The target is methylmalonyl-CoA epimerase from Actinomycetota: MNIRRVNHLGIVVHDLDKAMRSFTDNLGLELDHIERYGDELDIAFLPCGETLVELIKPLTDRGFNAHYLRQQGPGIQHVAFEVDDLEAALEELAARGVEPMGDAPMPGAGGTRIAFLDPKAFGGILVELCEQIS

The starting binder is a nanobody of 119 residues: EVQLQESGGGLVQAGGSLRLSCAASGRTSRIVIMGWFRQAPGKEREFVAEILGFDGSTYYADSVKGRFTISRDNAKNTVYLQMNSLKPEDTAVYYCAANSIIFSDDDYWGQGTQVTVSS

The two are predicted to dock like this:
């Protein structure tokens, strides 16, 4: 597979407005937009060079992001690497014994297709692969 | 797609214990997190406990912390809720829930099992 770049850091937060202002006021990042993903998440996209800072607020008390906040508080939850061909990348990973976590591929935010990978393959680090749909 | 079946509910006196089970079947590879919610009559459904599939980490509502323990048997796709030191306010229908990582409204719910704690 070909890794193009680090597409984004997924940062889970309690309060999206407060988090956005922290990054814009203190680091001078600019908000590109906010996307509501289903009924589950509000996601703010803050570009930084070729990488996005994605601030993620869960809208329910269910699911993986809500669990993360309960256990860890706000923080960098995952890193996403952009690939050219997600299905081909997943086939290569399967041959190496690396499995997706949950459904894959699936729709992602920001016009992407994504797969999360089993964190056991990365020492407990949650890794996402994403393919930009253009 | 994914089916969840709860068992283990019943009538118990205050101070007693019950163990709930939830077996998952179907396309269980979609499931990243499993847990329990409960709903008493006339109240909203509330979170009780949850466990992540990949590392076994757990979280509990404050009202049950120290009394309830969630555990998982990955080989059987089954989660358990050990409920100790039960109180009348624990009386509710207990629902097993399973969630995917993307958190869509494709959450899966069991039919519920009644727990009644008498004084």
């Amino acid at each position: 597979m070909n890794i193009r770049r680090v597409n984004h850091l997924g940062i889970v937060v309690h309060d999206l407005d407060k988090a956005m202002r922290s990054f814009t006021d203190n680091l001078g990042l600019e908000l590109d937009h906010i996307e509501r993903y289903g009924d589950e998440l509000d996601i703010a996209f803050l570009p930084c060079g070729e990488t996005l800072v994605e601030l993620i607020k869960p809208l329910t008390d269910r699911g993986f992001n809500a669990h993360y906040l309960r256990q860890q508080g706000p923080g960098i939850q995952h890193v996403a690497f952009e690939v050219d061909d997600l299905e081909a990348a997943l086939e290569e990973l399967a041959a190496r014994g690396v499995e997706p976590m949950g459904d894959a591929p699936m729709p992602g935010a920001g016009g992407t297709r994504i797969a999360f990978l089993d964190p056991k393959a990365f020492g407990g680090i949650l890794v996402e692969l994403c393919e930009q749909i253009s | 797609e994914v089916q969840l079946q709860e068992s283990g509910g019943g009538l118990v006196q205050a101070g007693g214990s019950l163990r709930l089970s939830c077996a998952a079947s179907g396309r269980t590879s979609r499931i990243v997190i499993m847990g329990w919610f409960r709903q008493a009559p006339g109240k909203e459904r509330e979170f009780v406990a949850e466990i992540l599939g990949f590392d076994g980490s757990t979280y509990y509502a404050d009202s049950v912390k120290g009394r309830f323990t969630i555990s998982r048997d990955n080989a059987k796709n089954t989660v358990y809720l050990q409920m100790n030191s039960l109180k009348p306010e624990d009386t509710a229908v207990y629902y097993c829930a399973a969630n995917s990582i993307i958190f869509s409204d494709d959450d899966y719910w069991g039919q519920g099992t009644q727990v009644t704690v008498s004084s």

Each chain is numbered sequentially, with no antibody numbering scheme. The site on the target combines a loop and helix carrying R62, G63, F64, H67 and R70 with a hydrophobic surface formed by M101, M106, F116 and P119. The acidic target residues E40 and D103 also face the nanobody, which uses its three binding loops (CDR1 to CDR3) and part of its framework. All structures and binding effects described here are computed predictions, not laboratory measurements.

Each design mutates the incumbent, the best binder so far.

## Design 1

What does N99H do in CDR3? It leaves predicted binding about the same, so the starting binder stays. Histidine keeps the asparagine's contact with target G63 and also reaches target R62, to no evident benefit.

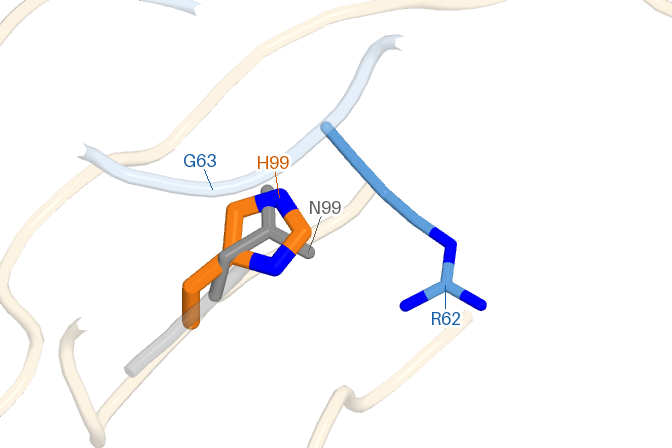
N99H beside target R62 and G63, with the old side chain gray, the new one orange and target residues blue. In every panel, a dashed line is a polar contact in that particular model; a bond that most other predictions lack is treated as absent in the text.

## Design 2

How does I102M fare further along that loop? Predicted binding is essentially unchanged, and the mutation is dropped. Isoleucine rests against target F116, while the longer methionine also meets target Y37 and M106. Touching more residues need not mean a better fit.

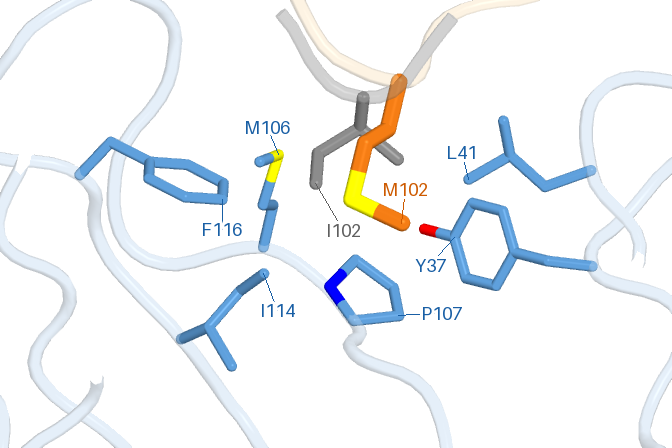
I102M among target Y37, M106, F116 and their neighbors.

## Design 3

What happens when F103L replaces a ring with a branched chain? The design is predicted to bind more tightly and becomes the incumbent. Phenylalanine lies against target L41, whereas leucine finds no consistent partner, and the salt bridge from binder D107 to target R62 disappears. Binder D105 no longer sits near the like charge of target E40, which may help, but the contacts offer no clear explanation.

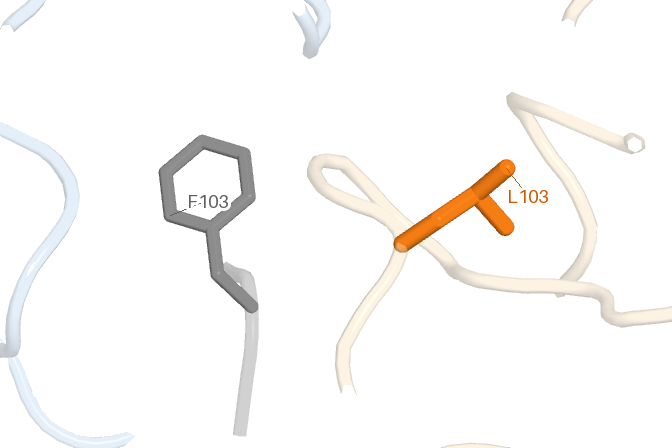
F103L, with the old binder overlaid on the new pose and no target residue near enough to draw.

## Design 4

What comes of pairing S100T with D107N? Together they are predicted to strengthen binding greatly, and both carry forward. Serine simply touches target G102 and D103, but threonine hydrogen-bonds to D103, and their backbones bond as well. Binder I102 gains contact with target F64 and M101, and binder L103 with target F116.

The branched threonine may steady the loop against this surface. Binder position 107 has no lasting contact before or after, though neither mutation is tested alone.

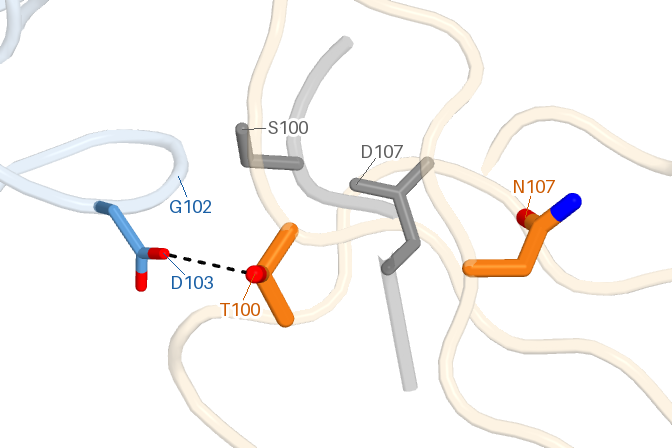
S100T and D107N, with target G102 and D103.

## Design 5

How does the interface take the phenylalanines of Y59F and I102F? This design is predicted to bind much more weakly and is discarded. Without its hydroxyl, binder residue 59 loses the hydrogen bond to target D61 and moves from target D61, R62 and R70 to H67 and Q71. Binder residue 102 keeps target F116 but loses F64, M101 and M106. The whole binder shifts, and either mutation could be responsible.

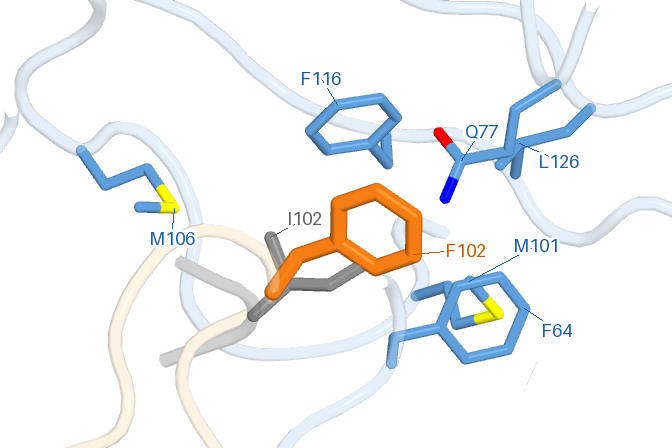
I102F near target F64, M101, M106 and F116.

## Design 6

What follows when E50S shortens a CDR2 side chain? It is predicted to impair binding severely, so glutamate stays. Glutamate lies against target R62 and H67 and hydrogen-bonds to both H67 and the G63 backbone. Serine retains only the H67 bond, probably because it is too short to span these partners.

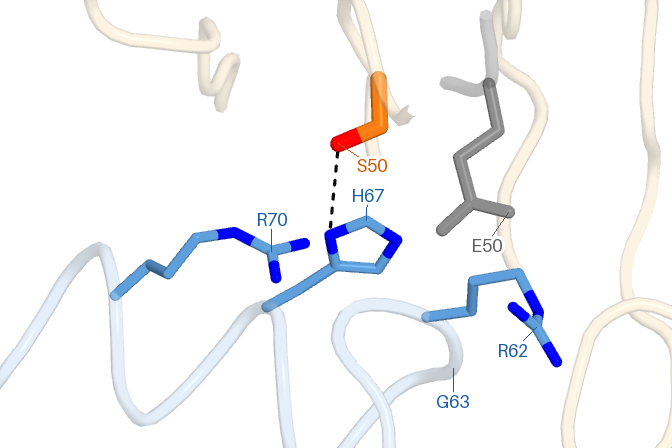
E50S with target R62, G63, H67 and R70.

## Design 7

Does the polar swap L52N matter? Predicted binding hardly changes, and the incumbent remains. Asparagine keeps leucine's contact with target H67 but loses target F64. Binder V32 now meets that ring, which may compensate.

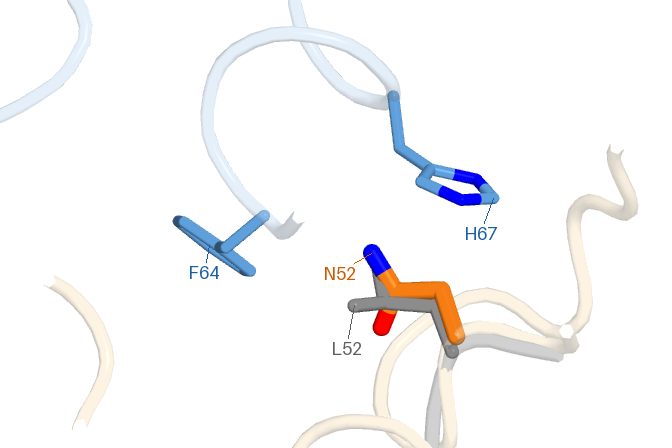
L52N beside target F64 and H67.

## Design 8

What do R27K and S104Y do together? They are predicted to weaken binding sharply, and neither is kept. Binder position 27 has no regular target partner in either form. At binder position 104, serine only grazes target E40, while tyrosine presses against E40 and Y37. Its bulk may disturb the loop, although the pairing leaves the cause uncertain.

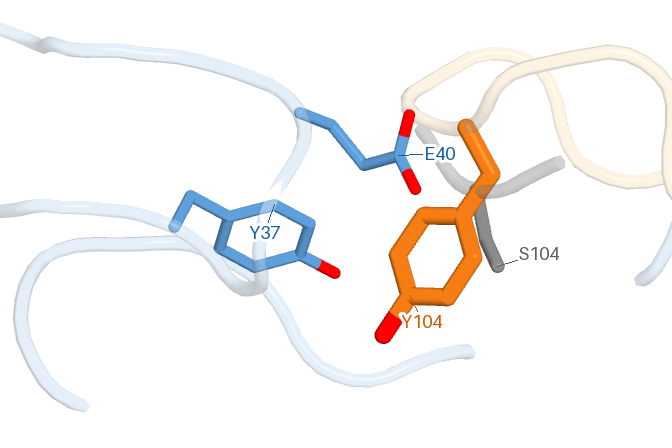
S104Y with target Y37 and E40.

## Design 9

And if S104G removes that side chain? This is predicted to improve binding, giving a new incumbent. Glycine, like serine, only brushes target E40, and binder I102 loses touch with target M106, so contacts do not explain the gain. Glycine may let the loop bend more comfortably.

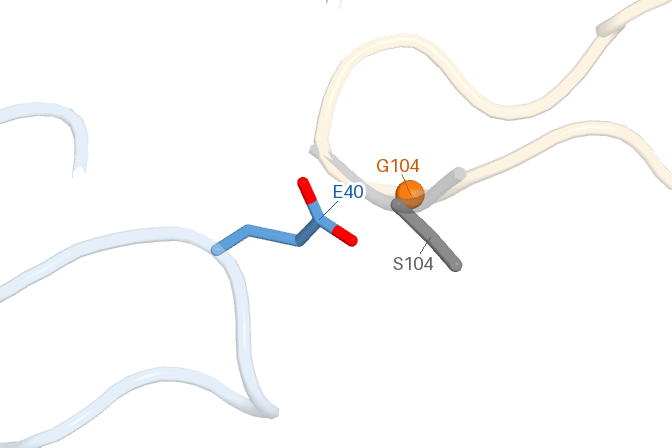
S104G near target E40.

## Design 10

Where do Y59L and L103P lead? The design is predicted to bind far more weakly and is set aside. Leucine at binder position 59 keeps target R70 and gains H67 and Q71, but gives up R62 and the D61 hydrogen bond. Binder L103, by now against target Y37, M106 and F116, becomes a proline touching Y37 and L41. The lost contacts or proline's rigid backbone could account for the drop.

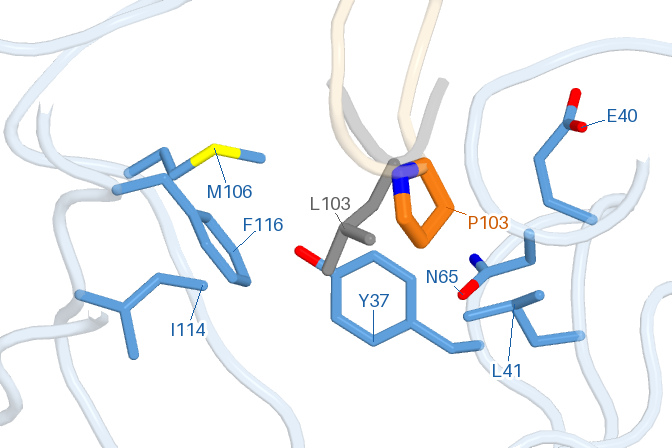
L103P among target Y37, L41, M106, F116 and nearby residues.

## Design 11

What does the longer polar side chain of T100Q bring? It is predicted to weaken binding greatly, so threonine remains. Glutamine preserves the backbone pairing with target D103 but loses threonine's additional hydrogen bond to it. Elsewhere, binder F47 and E50 let go of target R62. A short, branched side chain with a hydroxyl seems to suit this spot.

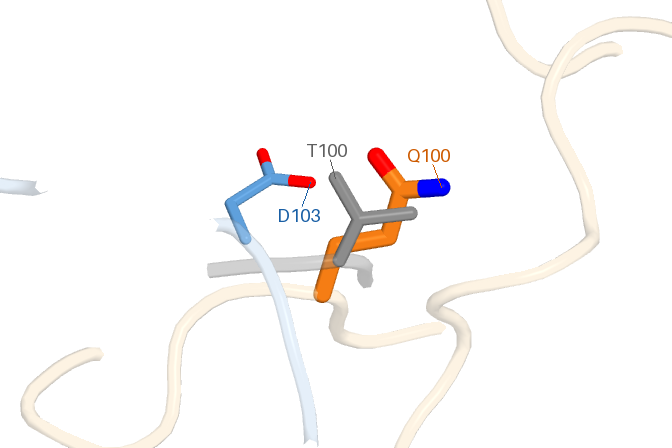
T100Q beside target D103.

## Design 12

How do the hydrophobic exchanges V32I and F54L turn out? The pair is predicted to strengthen binding and joins the incumbent. Valine only skims target F64 and G102, whereas the larger isoleucine settles against both. Leucine keeps phenylalanine's contacts with target M101 and P119, and binder S57 now leans on target H67. Better filling at position 32 is a plausible cause, but the two effects are not separated.

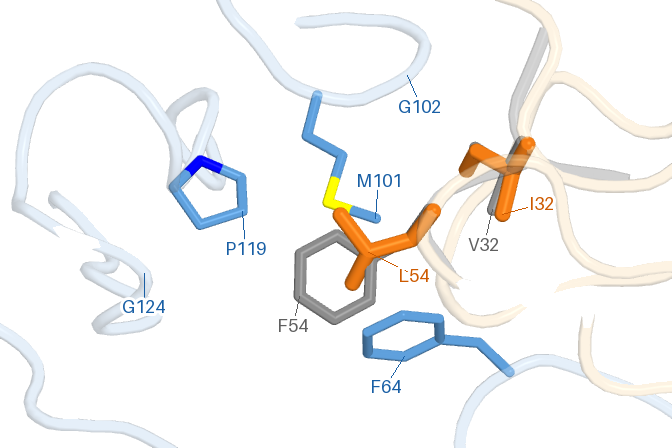
V32I and F54L with target F64, M101, G102 and P119.

## Design 13

Does moving a methyl branch with I102L make a difference? Predicted binding stays level, and isoleucine is retained. Both isomers contact target F64, M101 and F116, suggesting that either shape fits, although binder L54 loses target P119.

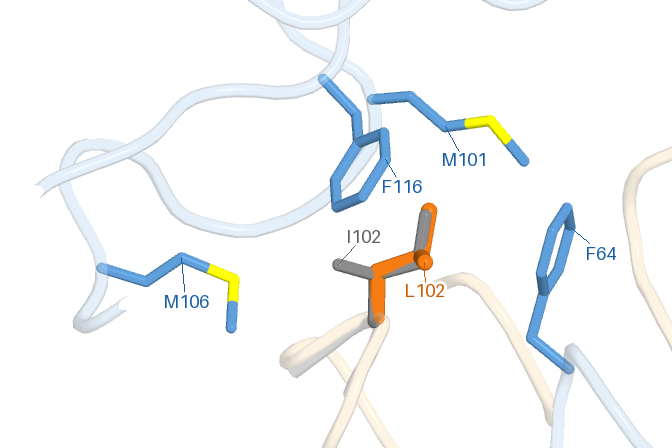
I102L among target F64, M101, M106 and F116.

## Design 14

What about L52I with D106E? They are predicted to impair binding and are not adopted. Binder residue 52 still meets target F64 and H67, and binder residue 106 keeps its salt bridge to target R62. The cost may be indirect: binder D105 loses its own bridge to R62, and target M106 trades binder I101 for I102.

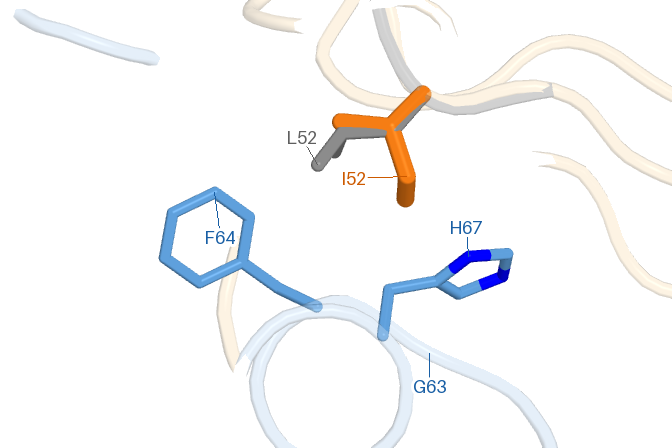
L52I beside target G63, F64 and H67.

## Design 15

What results from I33M and I101N? The design is predicted to bind more weakly, so the incumbent holds. Methionine extends from target G63 to F64 and H67, but asparagine makes only glancing contact with target D103 and M106, where isoleucine sits against M106. Binder E50 also loses its bond to the target G63 backbone. Either lost hydrophobic contact or crowding by methionine could contribute.

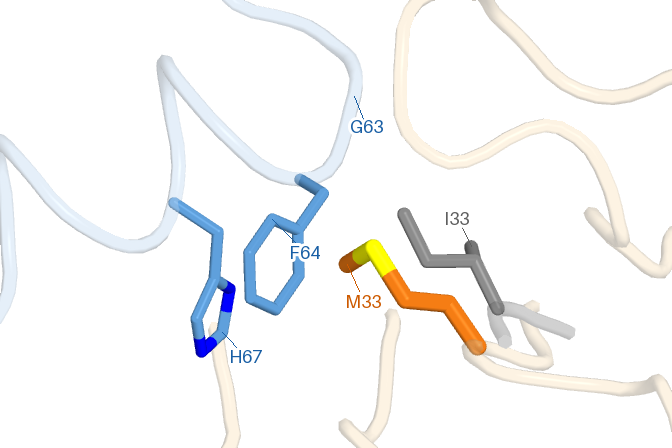
I33M with target G63, F64 and H67.

## Design 16

How does CDR2 respond to L52E and Y59P? They are predicted to impair binding heavily, and both are dropped. Glutamate keeps leucine's neighbors, target F64 and H67, but puts a charge beside a nonpolar ring. Proline touches target H67 and R70, losing tyrosine's hold on D61 and R62, and the binder changes position. Both mutations are plausible causes.

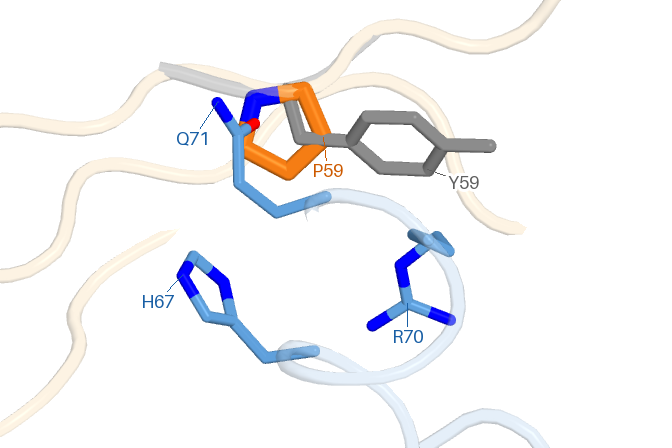
Y59P near target H67, R70 and Q71, with the old binder overlaid on the new pose.

## Design 17

What if D106F trades a charge for a ring? Predicted binding is much the same, and aspartate stays. Its salt bridge with target R62 gives way to a faint contact. That bridge may be dispensable because binder E50 and D105 also pair with this arginine in the incumbent.

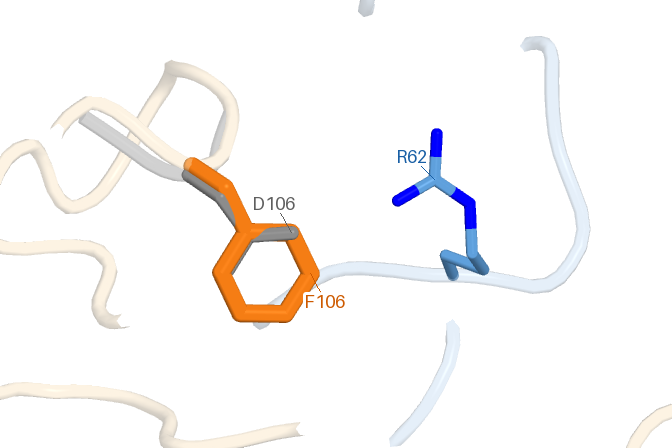
D106F beside target R62.

## Design 18

What is the effect of L52M with T58A? Binding is predicted to be about equal, so neither carries forward. Methionine covers target F64 and H67 as leucine does, and binder residue 58 stays at the fringe of H67. A new backbone hydrogen bond from binder S57 to target H67 brings no clear advantage.

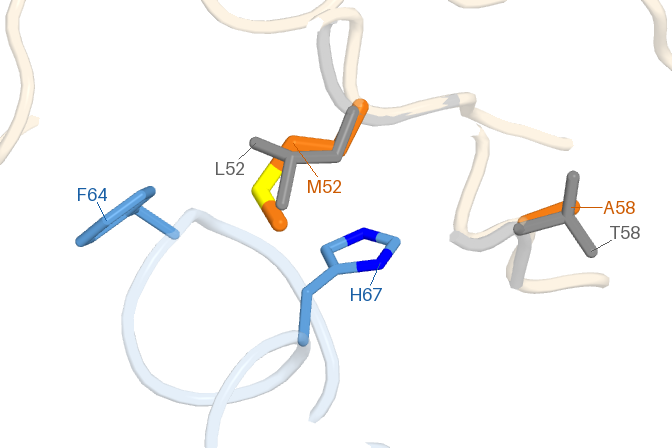
L52M and T58A with target F64 and H67.

## What the predictions favor

The best binder is design 12, which carries V32I, F54L, S100T, F103L, S104G and D107N and is predicted to bind much more tightly than the start: EVQLQESGGGLVQAGGSLRLSCAASGRTSRIIIMGWFRQAPGKEREFVAEILGLDGSTYYADSVKGRFTISRDNAKNTVYLQMNSLKPEDTAVYYCAANTIILGDDNYWGQGTQVTVSS

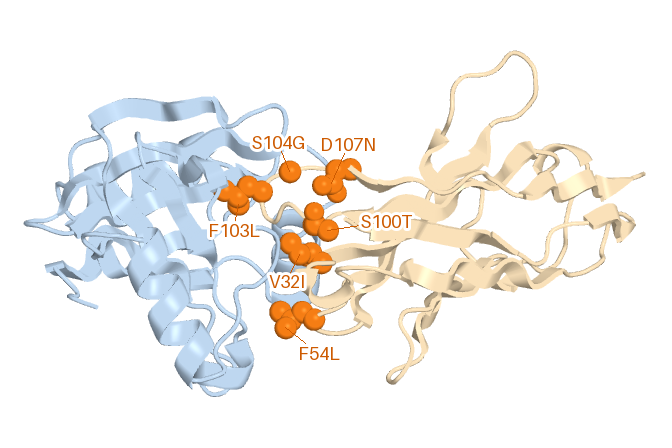
The final complex, with the target pale blue, the binder pale orange and side chains that differ from the start as orange spheres.

The predictions favor precisely placed polar anchors. Single mutations support glutamate at binder position 50, spanning target R62, G63 and H67, and threonine at 100, bonded to target D103. Tyrosine at binder position 59 probably belongs with them through its bond to target D61, though every replacement comes with a second mutation.

Around these anchors, the favored binder has medium-sized hydrophobic side chains: I32 against target F64, L54 against M101 and P119, and I101, I102 and L103 across the target surface of Y37, F64, M101, M106 and F116. Glycine is preferred at binder position 104, while positions 52 and 106 tolerate some variety.

The predictions argue against shortening binder E50 or lengthening T100. Less certainly, they disfavor replacing Y59, placing aromatic rings at 102 to 104, making 101 polar, or introducing proline at 59 or 103. Extra contacts alone are a poor guide to predicted binding, especially when they come at the expense of an anchor's hydrogen bonds.